Mutating a nanobody against a Bacteroides DUF1579 domain-containing protein

The target, a DUF1579 domain-containing protein from Bacteroides: MKNLFLSTMIILSMLLGTSEMRAQTTEAQLNQVELLKQYFGTWKSDYKDTTYVFVMTAYGKGMQVNFKASTKGKVIWQCKQVWGYDKESDKILGMLLNRASSSTSFYVSWFISKNVNETIEYVVRNDGKLEKTNSQWKEDFKSRDMFIQSHMINNKTVSMRTFMRVK

The starting nanobody, numbered sequentially along its chain: QVQLQESGGGLVQPGGSLRLSCAASGTGIMTFLVGWYRQAPGKERELVASIIRSGQPGYAESVEGRFTISRDNVKNTLYLQMNSLKPEDTAMYYCRDFPDGSWGQGTQVTVSS

A model of the two together, with the target as the first chain:
Amino acid sequence: MKNLFLSTMIILSMLLGTSEMRAQTTEAQLNQVELLKQYFGTWKSDYKDTTYVFVMTAYGKGMQVNFKASTKGKVIWQCKQVWGYDKESDKILGMLLNRASSSTSFYVSWFISKNVNETIEYVVRNDGKLEKTNSQWKEDFKSRDMFIQSHMINNKTVSMRTFMRVK
Amino acid sequence: QVQLQESGGGLVQPGGSLRLSCAASGTGIMTFLVGWYRQAPGKERELVASIIRSGQPGYAESVEGRFTISRDNVKNTLYLQMNSLKPEDTAMYYCRDFPDGSWGQGTQVTVSS
Repeated sequence: MKNLFLSTMIILSMLLGTSEMRAQTTEAQLNQVELLKQYFGTWKSDYKDTTYVFVMTAYGKGMQVNFKASTKGKVIWQCKQVWGYDKESDKILGMLLNRASSSTSFYVSWFISKNVNETIEYVVRNDGKLEKTNSQWKEDFKSRDMFIQSHMINNKTVSMRTFMRVK
Repeated sequence: QVQLQESGGGLVQPGGSLRLSCAASGTGIMTFLVGWYRQAPGKERELVASIIRSGQPGYAESVEGRFTISRDNVKNTLYLQMNSLKPEDTAMYYCRDFPDGSWGQGTQVTVSS
């Protein structure tokens, strides 16, 4: 019960904590580069008179994206995005660029399971540092040809759109 | 469901300025893509400007350089600053949330001598 018993309890507690971290990491081991390939192709979502189209193509271990929102065949908003795998964080880093903008959006994205990707948004502060916003995105691949995109603000879903693969 | 209400329309002389506002109310929040349309008498509604939640805009060619769209996500409000107004800008102006599909009721802008 003395110093030896106390030292054993401390060591066991540290080992158990380490095992839980390693087991959790091992159970959630996901090849982010391989899973990213689920996005490749052209995807369309229609709601009322608005059509949303992603064209996503491989670029190295990442991808490039063209996105358009249109009504009655007229583009109402569009952008280009680039997404790259970062080995140090094991995350997929994204940047969005639009023709009319003097600002840029940054994203950190990763698969939390084989079918579900989560994305958090950052903006640049006046001191040049990145600051997390209250906006998050989730894509849930229901099949090879379908994903549901959710937009969350303050952890509350504010919109959901179903994307179907075109090609 | 987002309920949208425009304000700030009025009568202005050519070369003047107006600032339109669109407030969202109810339990909904303006979503990722919102914008302004206008409809002149006898014409179809046409897109004027659009903006995503992170602040990146798009403009119709006829208003680029004269109009500025912006949004305040804390106040849940969309704005349209209209400068160098011309008689052809006379229309009913509507705000819209595209993912939700909601429209406002409109605010009249009249540009005449």

All structures here are computer models, and the effects on binding were predicted from them rather than measured.

Trial 1. R53→Y/Q56→N, both in CDR2, was predicted to bind better than the starting design. R53 had rested only against target I153, whereas the tyrosine also lay against S135 and H151 and hydrogen-bonded to N134. The shorter amide at binder position 56 kept its backbone bond to target W77, but traded a bond to S105 for bonds to N98, S101 and the S103 backbone. Either mutation could have contributed, and the pair became the running best.

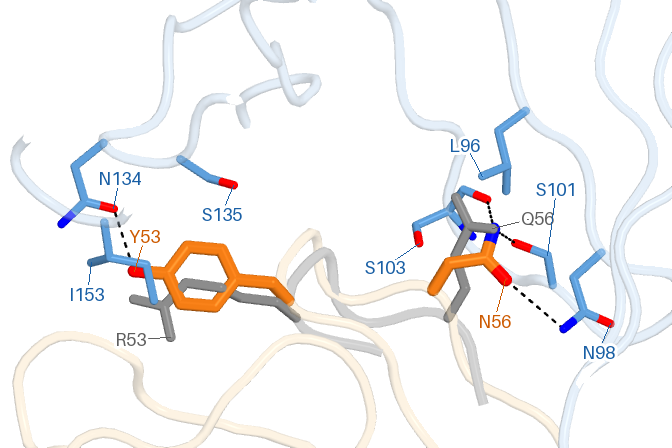
R53→Y/Q56→N near target N98, S101, S103, N134, S135 and I153, with old side chains gray, new ones orange and target residues blue. Each close-up shows one of several predicted models, with close polar atoms joined by dashes; the discussion ignores those that don't recur across predictions.

Trial 2. I52→T/P57→A in CDR2 was expected to reduce affinity relative to the running best. The smaller threonine still touched target W77 but no longer reached L96. Proline had packed against target S101 and made a backbone bond to N98, while alanine only grazed that loop. Removing the rigid proline may have loosened CDR2, though this trial could not separate the two effects.

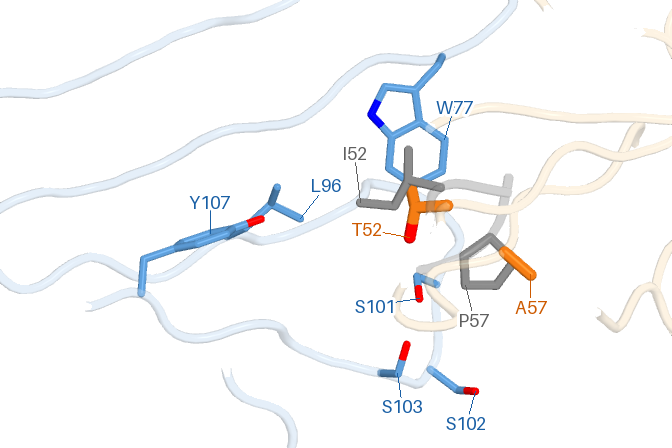
I52→T/P57→A beside target W77, L96 and S101.

Trial 3. Y53→K/G55→Y was predicted to bind far worse. In the running best, Y53 covered the target patch around H151 and I153, and G55 bonded through its backbone to target S103. The mutant could not be placed reliably, so the cause was uncertain. Losing the ring at 53 or crowding a turn suited to glycine were both plausible.

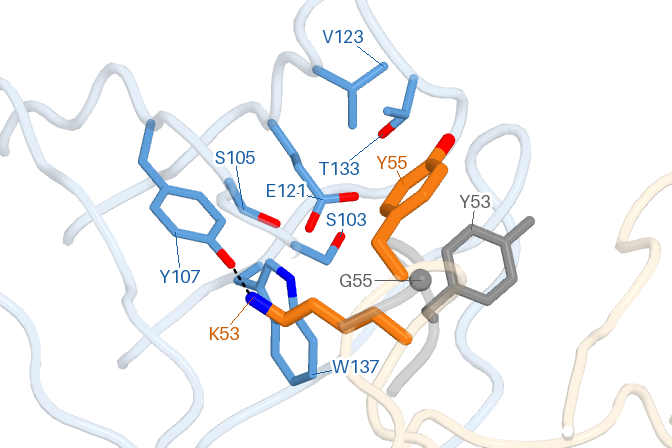
Y53→K/G55→Y with target S103, S105, E121 and W137.

Trial 4. S54→R/N56→G was predicted to diminish binding sharply, and gave no trustworthy model of the complex. S54 had hydrogen-bonded to target S105, and the N56 side chain to the neighboring loop. Arginine needs much more room than serine, and glycine has no side chain to bond with, so either could have disrupted this polar region.

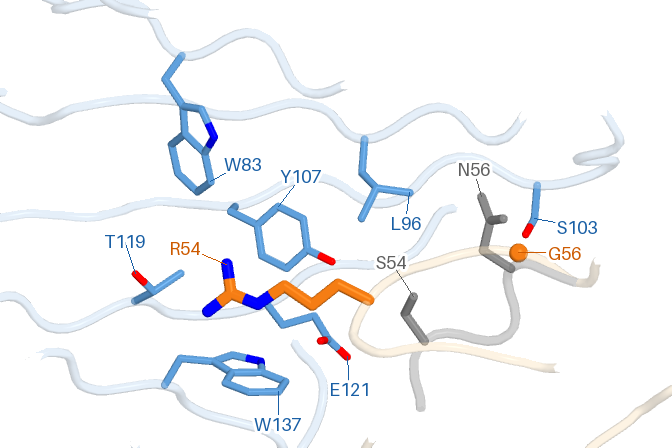
S54→R/N56→G laid onto the earlier design's pose, near target L96, S103 and E121.

Trial 5. With M30→F/S50→Y, the nanobody was expected to bind much worse. M30 in CDR1 had hardly reached target I153, but S50 in CDR2 had bonded to the I76 backbone and sat against W77. A tyrosine might not fit so close to that strand, although the mutant's placement was too uncertain to show this or to clear F30.

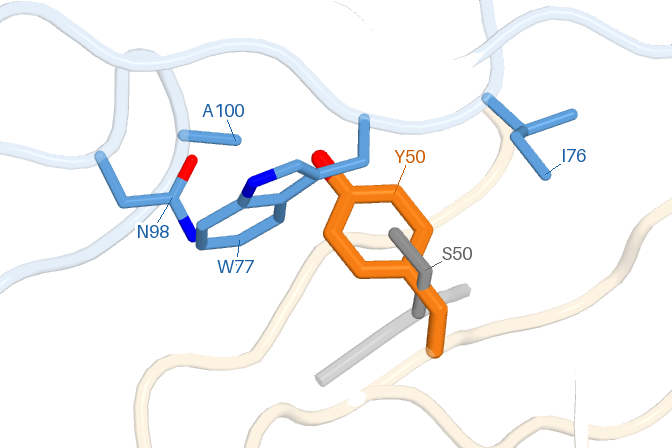
S50→Y next to target I76 and W77.

Trial 6. G58→Y/D100→S was expected to enhance affinity. G58 in CDR2 had made only glancing contact, while the tyrosine lay along target V75, I76, W77 and Q78. In CDR3, D100 had merely brushed target Y47 and K48, and the serine gained a backbone bond to K48. Covering more of the strand probably helped, as might removing a negative charge near target D49. Both mutations joined the running best.

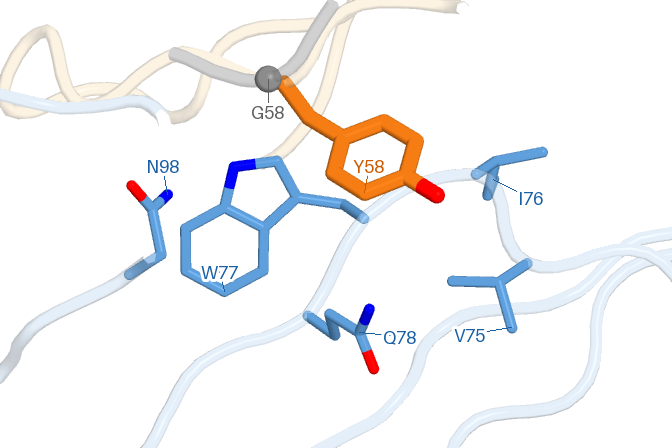
G58→Y along target V75, I76, W77 and Q78.

Trial 7. I52→F left predicted binding about the same. Phenylalanine kept the contact with target W77 and added W137. However, binder F32 exchanged target F67 for other neighbors, and binder L33 came away from target I76. The larger ring seemed to redistribute the packing without improving it, and the running best kept I52.

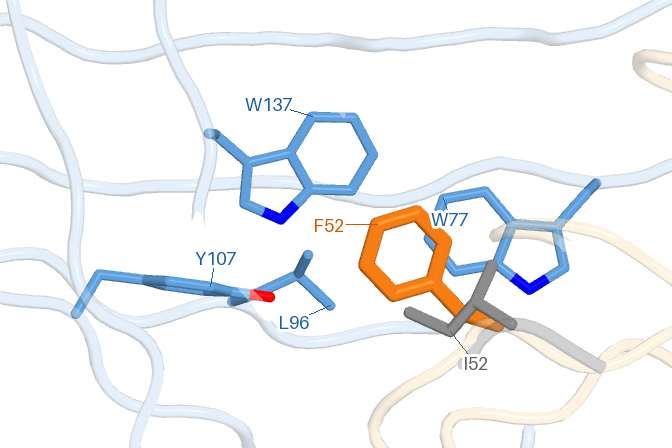
I52→F with target W77, L96 and W137.

Trial 8. I52→Y/P57→L was predicted to bind far worse. The new tyrosine reached beyond target W77 to L96 and W137 and hydrogen-bonded to Y107, while L57 made backbone bonds to target N98 and S101. Meanwhile, binder L33, N56 and Y58 lost contacts with target I76, W77 and Q78, respectively. The new interactions may have come at the cost of a good fit along that strand.

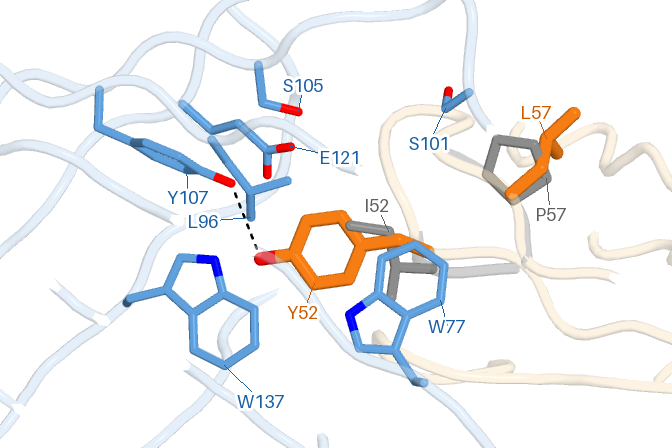
I52→Y/P57→L among target W77, L96, S101, Y107 and W137.

Trial 9. Y53→V/Y59→E was expected to reduce affinity. Valine still met target S135 and H151, but lost the tyrosine's bond to N134 and its packing on I153. At the end of CDR2, Y59 had only skimmed target A100, and glutamate found no lasting partner. The lost coverage at 53 was the more obvious explanation, though the added charge could also have mattered.

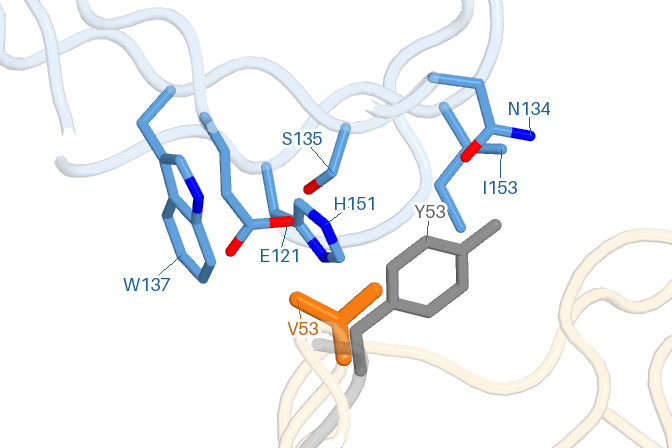
Y53→V facing target N134, S135, H151 and I153.

Trial 10. R96→I/F98→L in CDR3 was predicted to diminish binding greatly. Isoleucine could not replace the arginine's salt bridge to target D49 and made no consistent contact. Leucine retained target I76 but lost T71, which the phenylalanine had also covered. A charge pair and some packing disappeared together, so their shares of the penalty remained unknown.

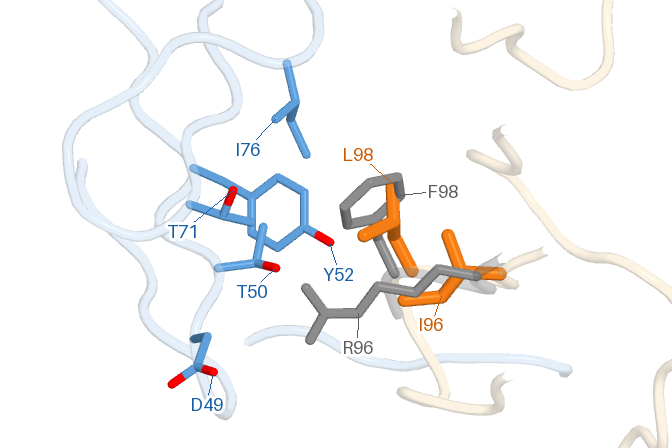
R96→I/F98→L near target D49, T71 and I76.

Trial 11. Y53→R, which restored the starting residue, was predicted to bind worse. Arginine touched only target I153, giving up N134, S135 and H151, and binder I29 lost its contacts with target I153 and V158. This single mutation showed that tyrosine was favored here, probably because its flat ring covered the patch while also allowing a hydrogen bond.

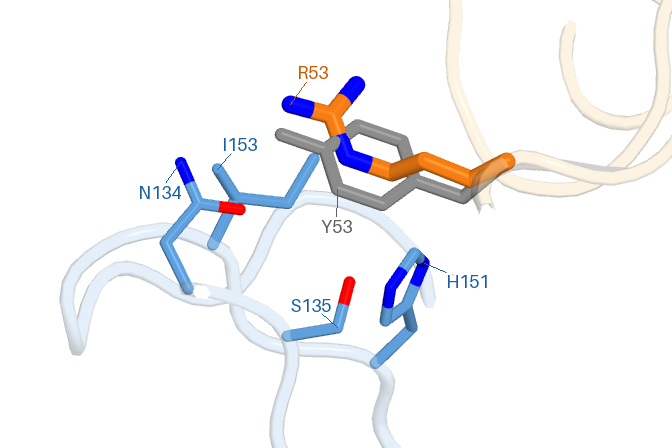
Y53→R beside target N134, S135, H151 and I153.

Trial 12. L33→N in CDR1 was expected to reduce affinity severely. Leucine had packed against target I76 and W77, and with asparagine no dependable binding arrangement emerged. The two side chains are similar in size, which pointed to polarity as the problem: an amide is costly to bury against hydrophobic groups that leave its hydrogen bonds unsatisfied.

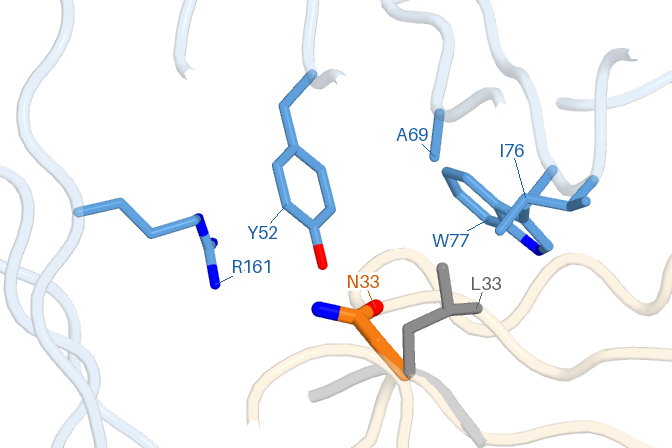
L33→N laid onto the earlier design's pose, by target I76 and W77.

Trial 13. For Y53→Q/S54→R, the prediction was much worse binding. Glutamine preserved the bond to target N134 and the contact with I153, but left S135 and H151 uncovered. R54 lay against target V123 and gave up the serine's bond to S105. Both trials containing R54 fared badly, which cast suspicion on it, but each included another mutation.

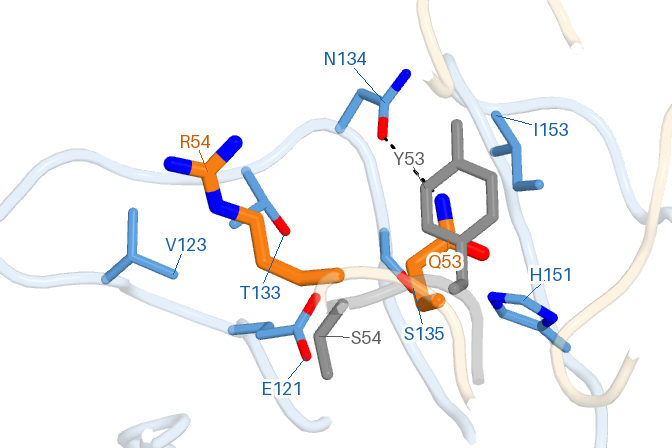
Y53→Q/S54→R with target V123, N134, H151 and I153.

Trial 14. N56→Q/Y58→L was predicted to bind about as well as the running best. Glutamine kept the backbone bond to target W77 and bonded to S105 in place of N98, S101 and S103. Leucine held target I76 and W77 while losing V75 and Q78. Those central contacts may have been enough, or the mutations may have offset each other. Neither was carried forward.

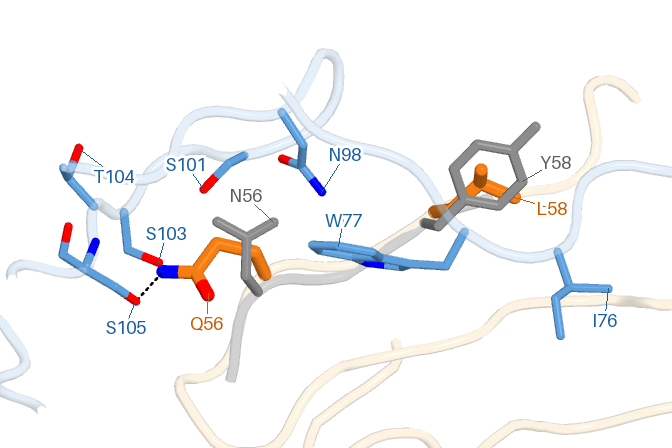
N56→Q/Y58→L near target I76, W77, S101 and S105.

Trial 15. S50→I/Y53→N was expected to bind far worse, and its position on the target was unresolved. Isoleucine lacks the hydroxyl with which S50 had bonded to the target I76 backbone, and asparagine offers much less surface than Y53 had laid against H151 and I153. Both were plausible liabilities.

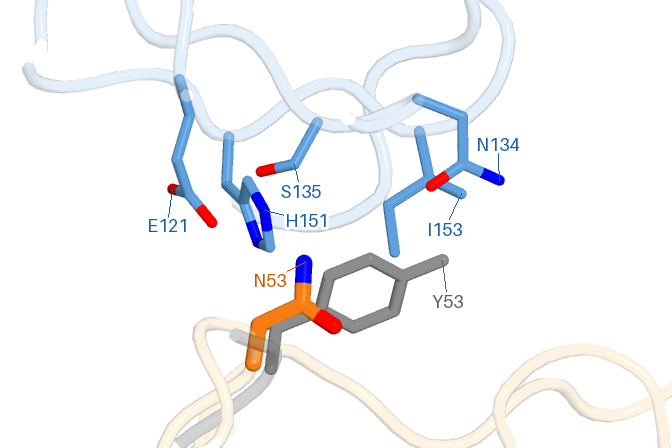
Y53→N laid onto the earlier design's pose, near target N134, H151 and I153.

Trial 16. I52→T, this time alone, was predicted to boost binding. Both side chains packed against target W77, so the direct contact did not explain the gain. Nearby, binder S54 switched its bond from target S105 to E121, and binder N56 traded S101 and the S103 backbone for the S103 side chain and T104 backbone. The smaller residue may have let CDR2 settle differently, and it joined the running best. In hindsight, P57→A became the likelier problem in trial 2, although that trial preceded Y58 and S100.

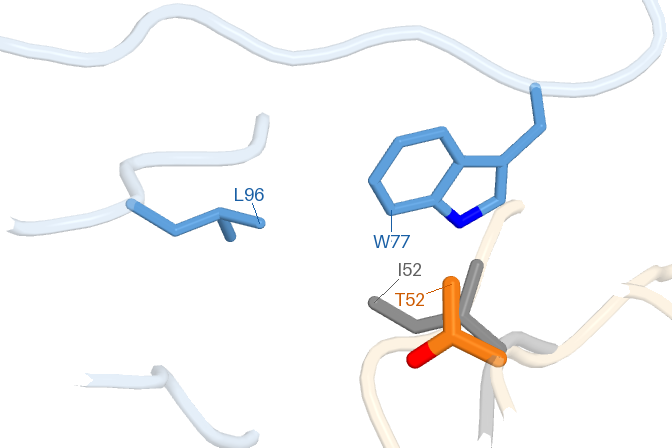
I52→T next to target W77 and L96.

Trial 17. F32→S in CDR1 was predicted to diminish binding. Phenylalanine had packed against target F67 and W137. Serine kept W137, touched H151 and hydrogen-bonded to R161, but lost F67, while binder N56 came away from target T104. The new polar bond apparently did not make up for the aromatic packing, so F32 stayed.

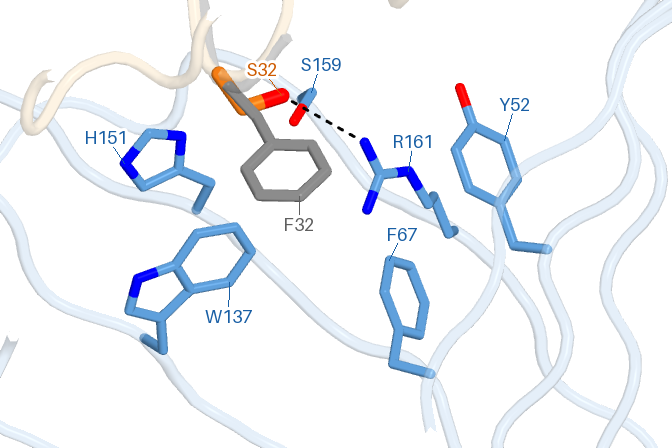
F32→S among target F67, W137, H151 and R161.

The best design overall came from trial 16. It carried I52→T/R53→Y/Q56→N/G58→Y/D100→S and was predicted to bind far better than the starting nanobody, with a confidently modelled interface.

Its sequence: QVQLQESGGGLVQPGGSLRLSCAASGTGIMTFLVGWYRQAPGKERELVASITYSGNPYYAESVEGRFTISRDNVKNTLYLQMNSLKPEDTAMYYCRDFPSGSWGQGTQVTVSS

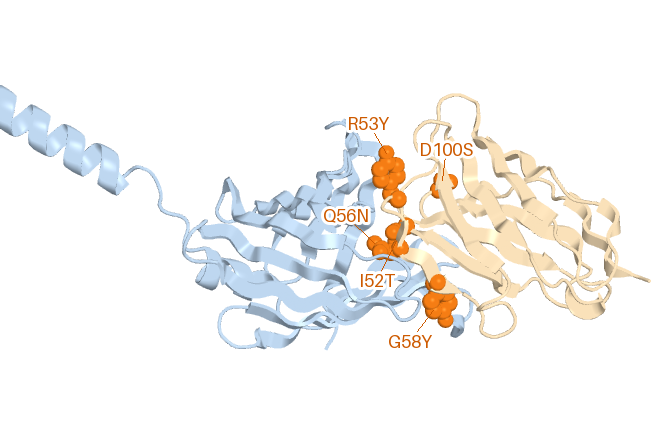
The final complex, with the target pale blue, the binder pale orange and side chains that differ from the start shown as orange spheres.

The predictions favored hydrophobic coverage of target I76 and W77, supplied by binder L33, L47, Y58 and F98. They also favored an aromatic side chain at binder 32 against target F67 and W137, and tyrosine at binder 53 across target N134, S135, H151 and I153. Single mutations supported L33, F32 and Y53 directly. At binder 52, small threonine was preferred, and phenylalanine brought no predicted advantage over isoleucine.

Around this packing, the favored design used polar binder residues: S50 for the target I76 backbone, S54 for E121, N56 for the S103 to S105 stretch, and R96 for a salt bridge with D49. It also retained G55 and P57 in CDR2. Evidence for these came from paired mutations and was less certain, and Q56 was tolerated alongside L58.

The clearest things to avoid, according to the predictions, were a polar amide at binder 33 and loss of the rings at 32 or 53. More tentatively, they argued against bulky side chains at 50, 54 or 55, replacing P57, and giving up R96 and F98 together.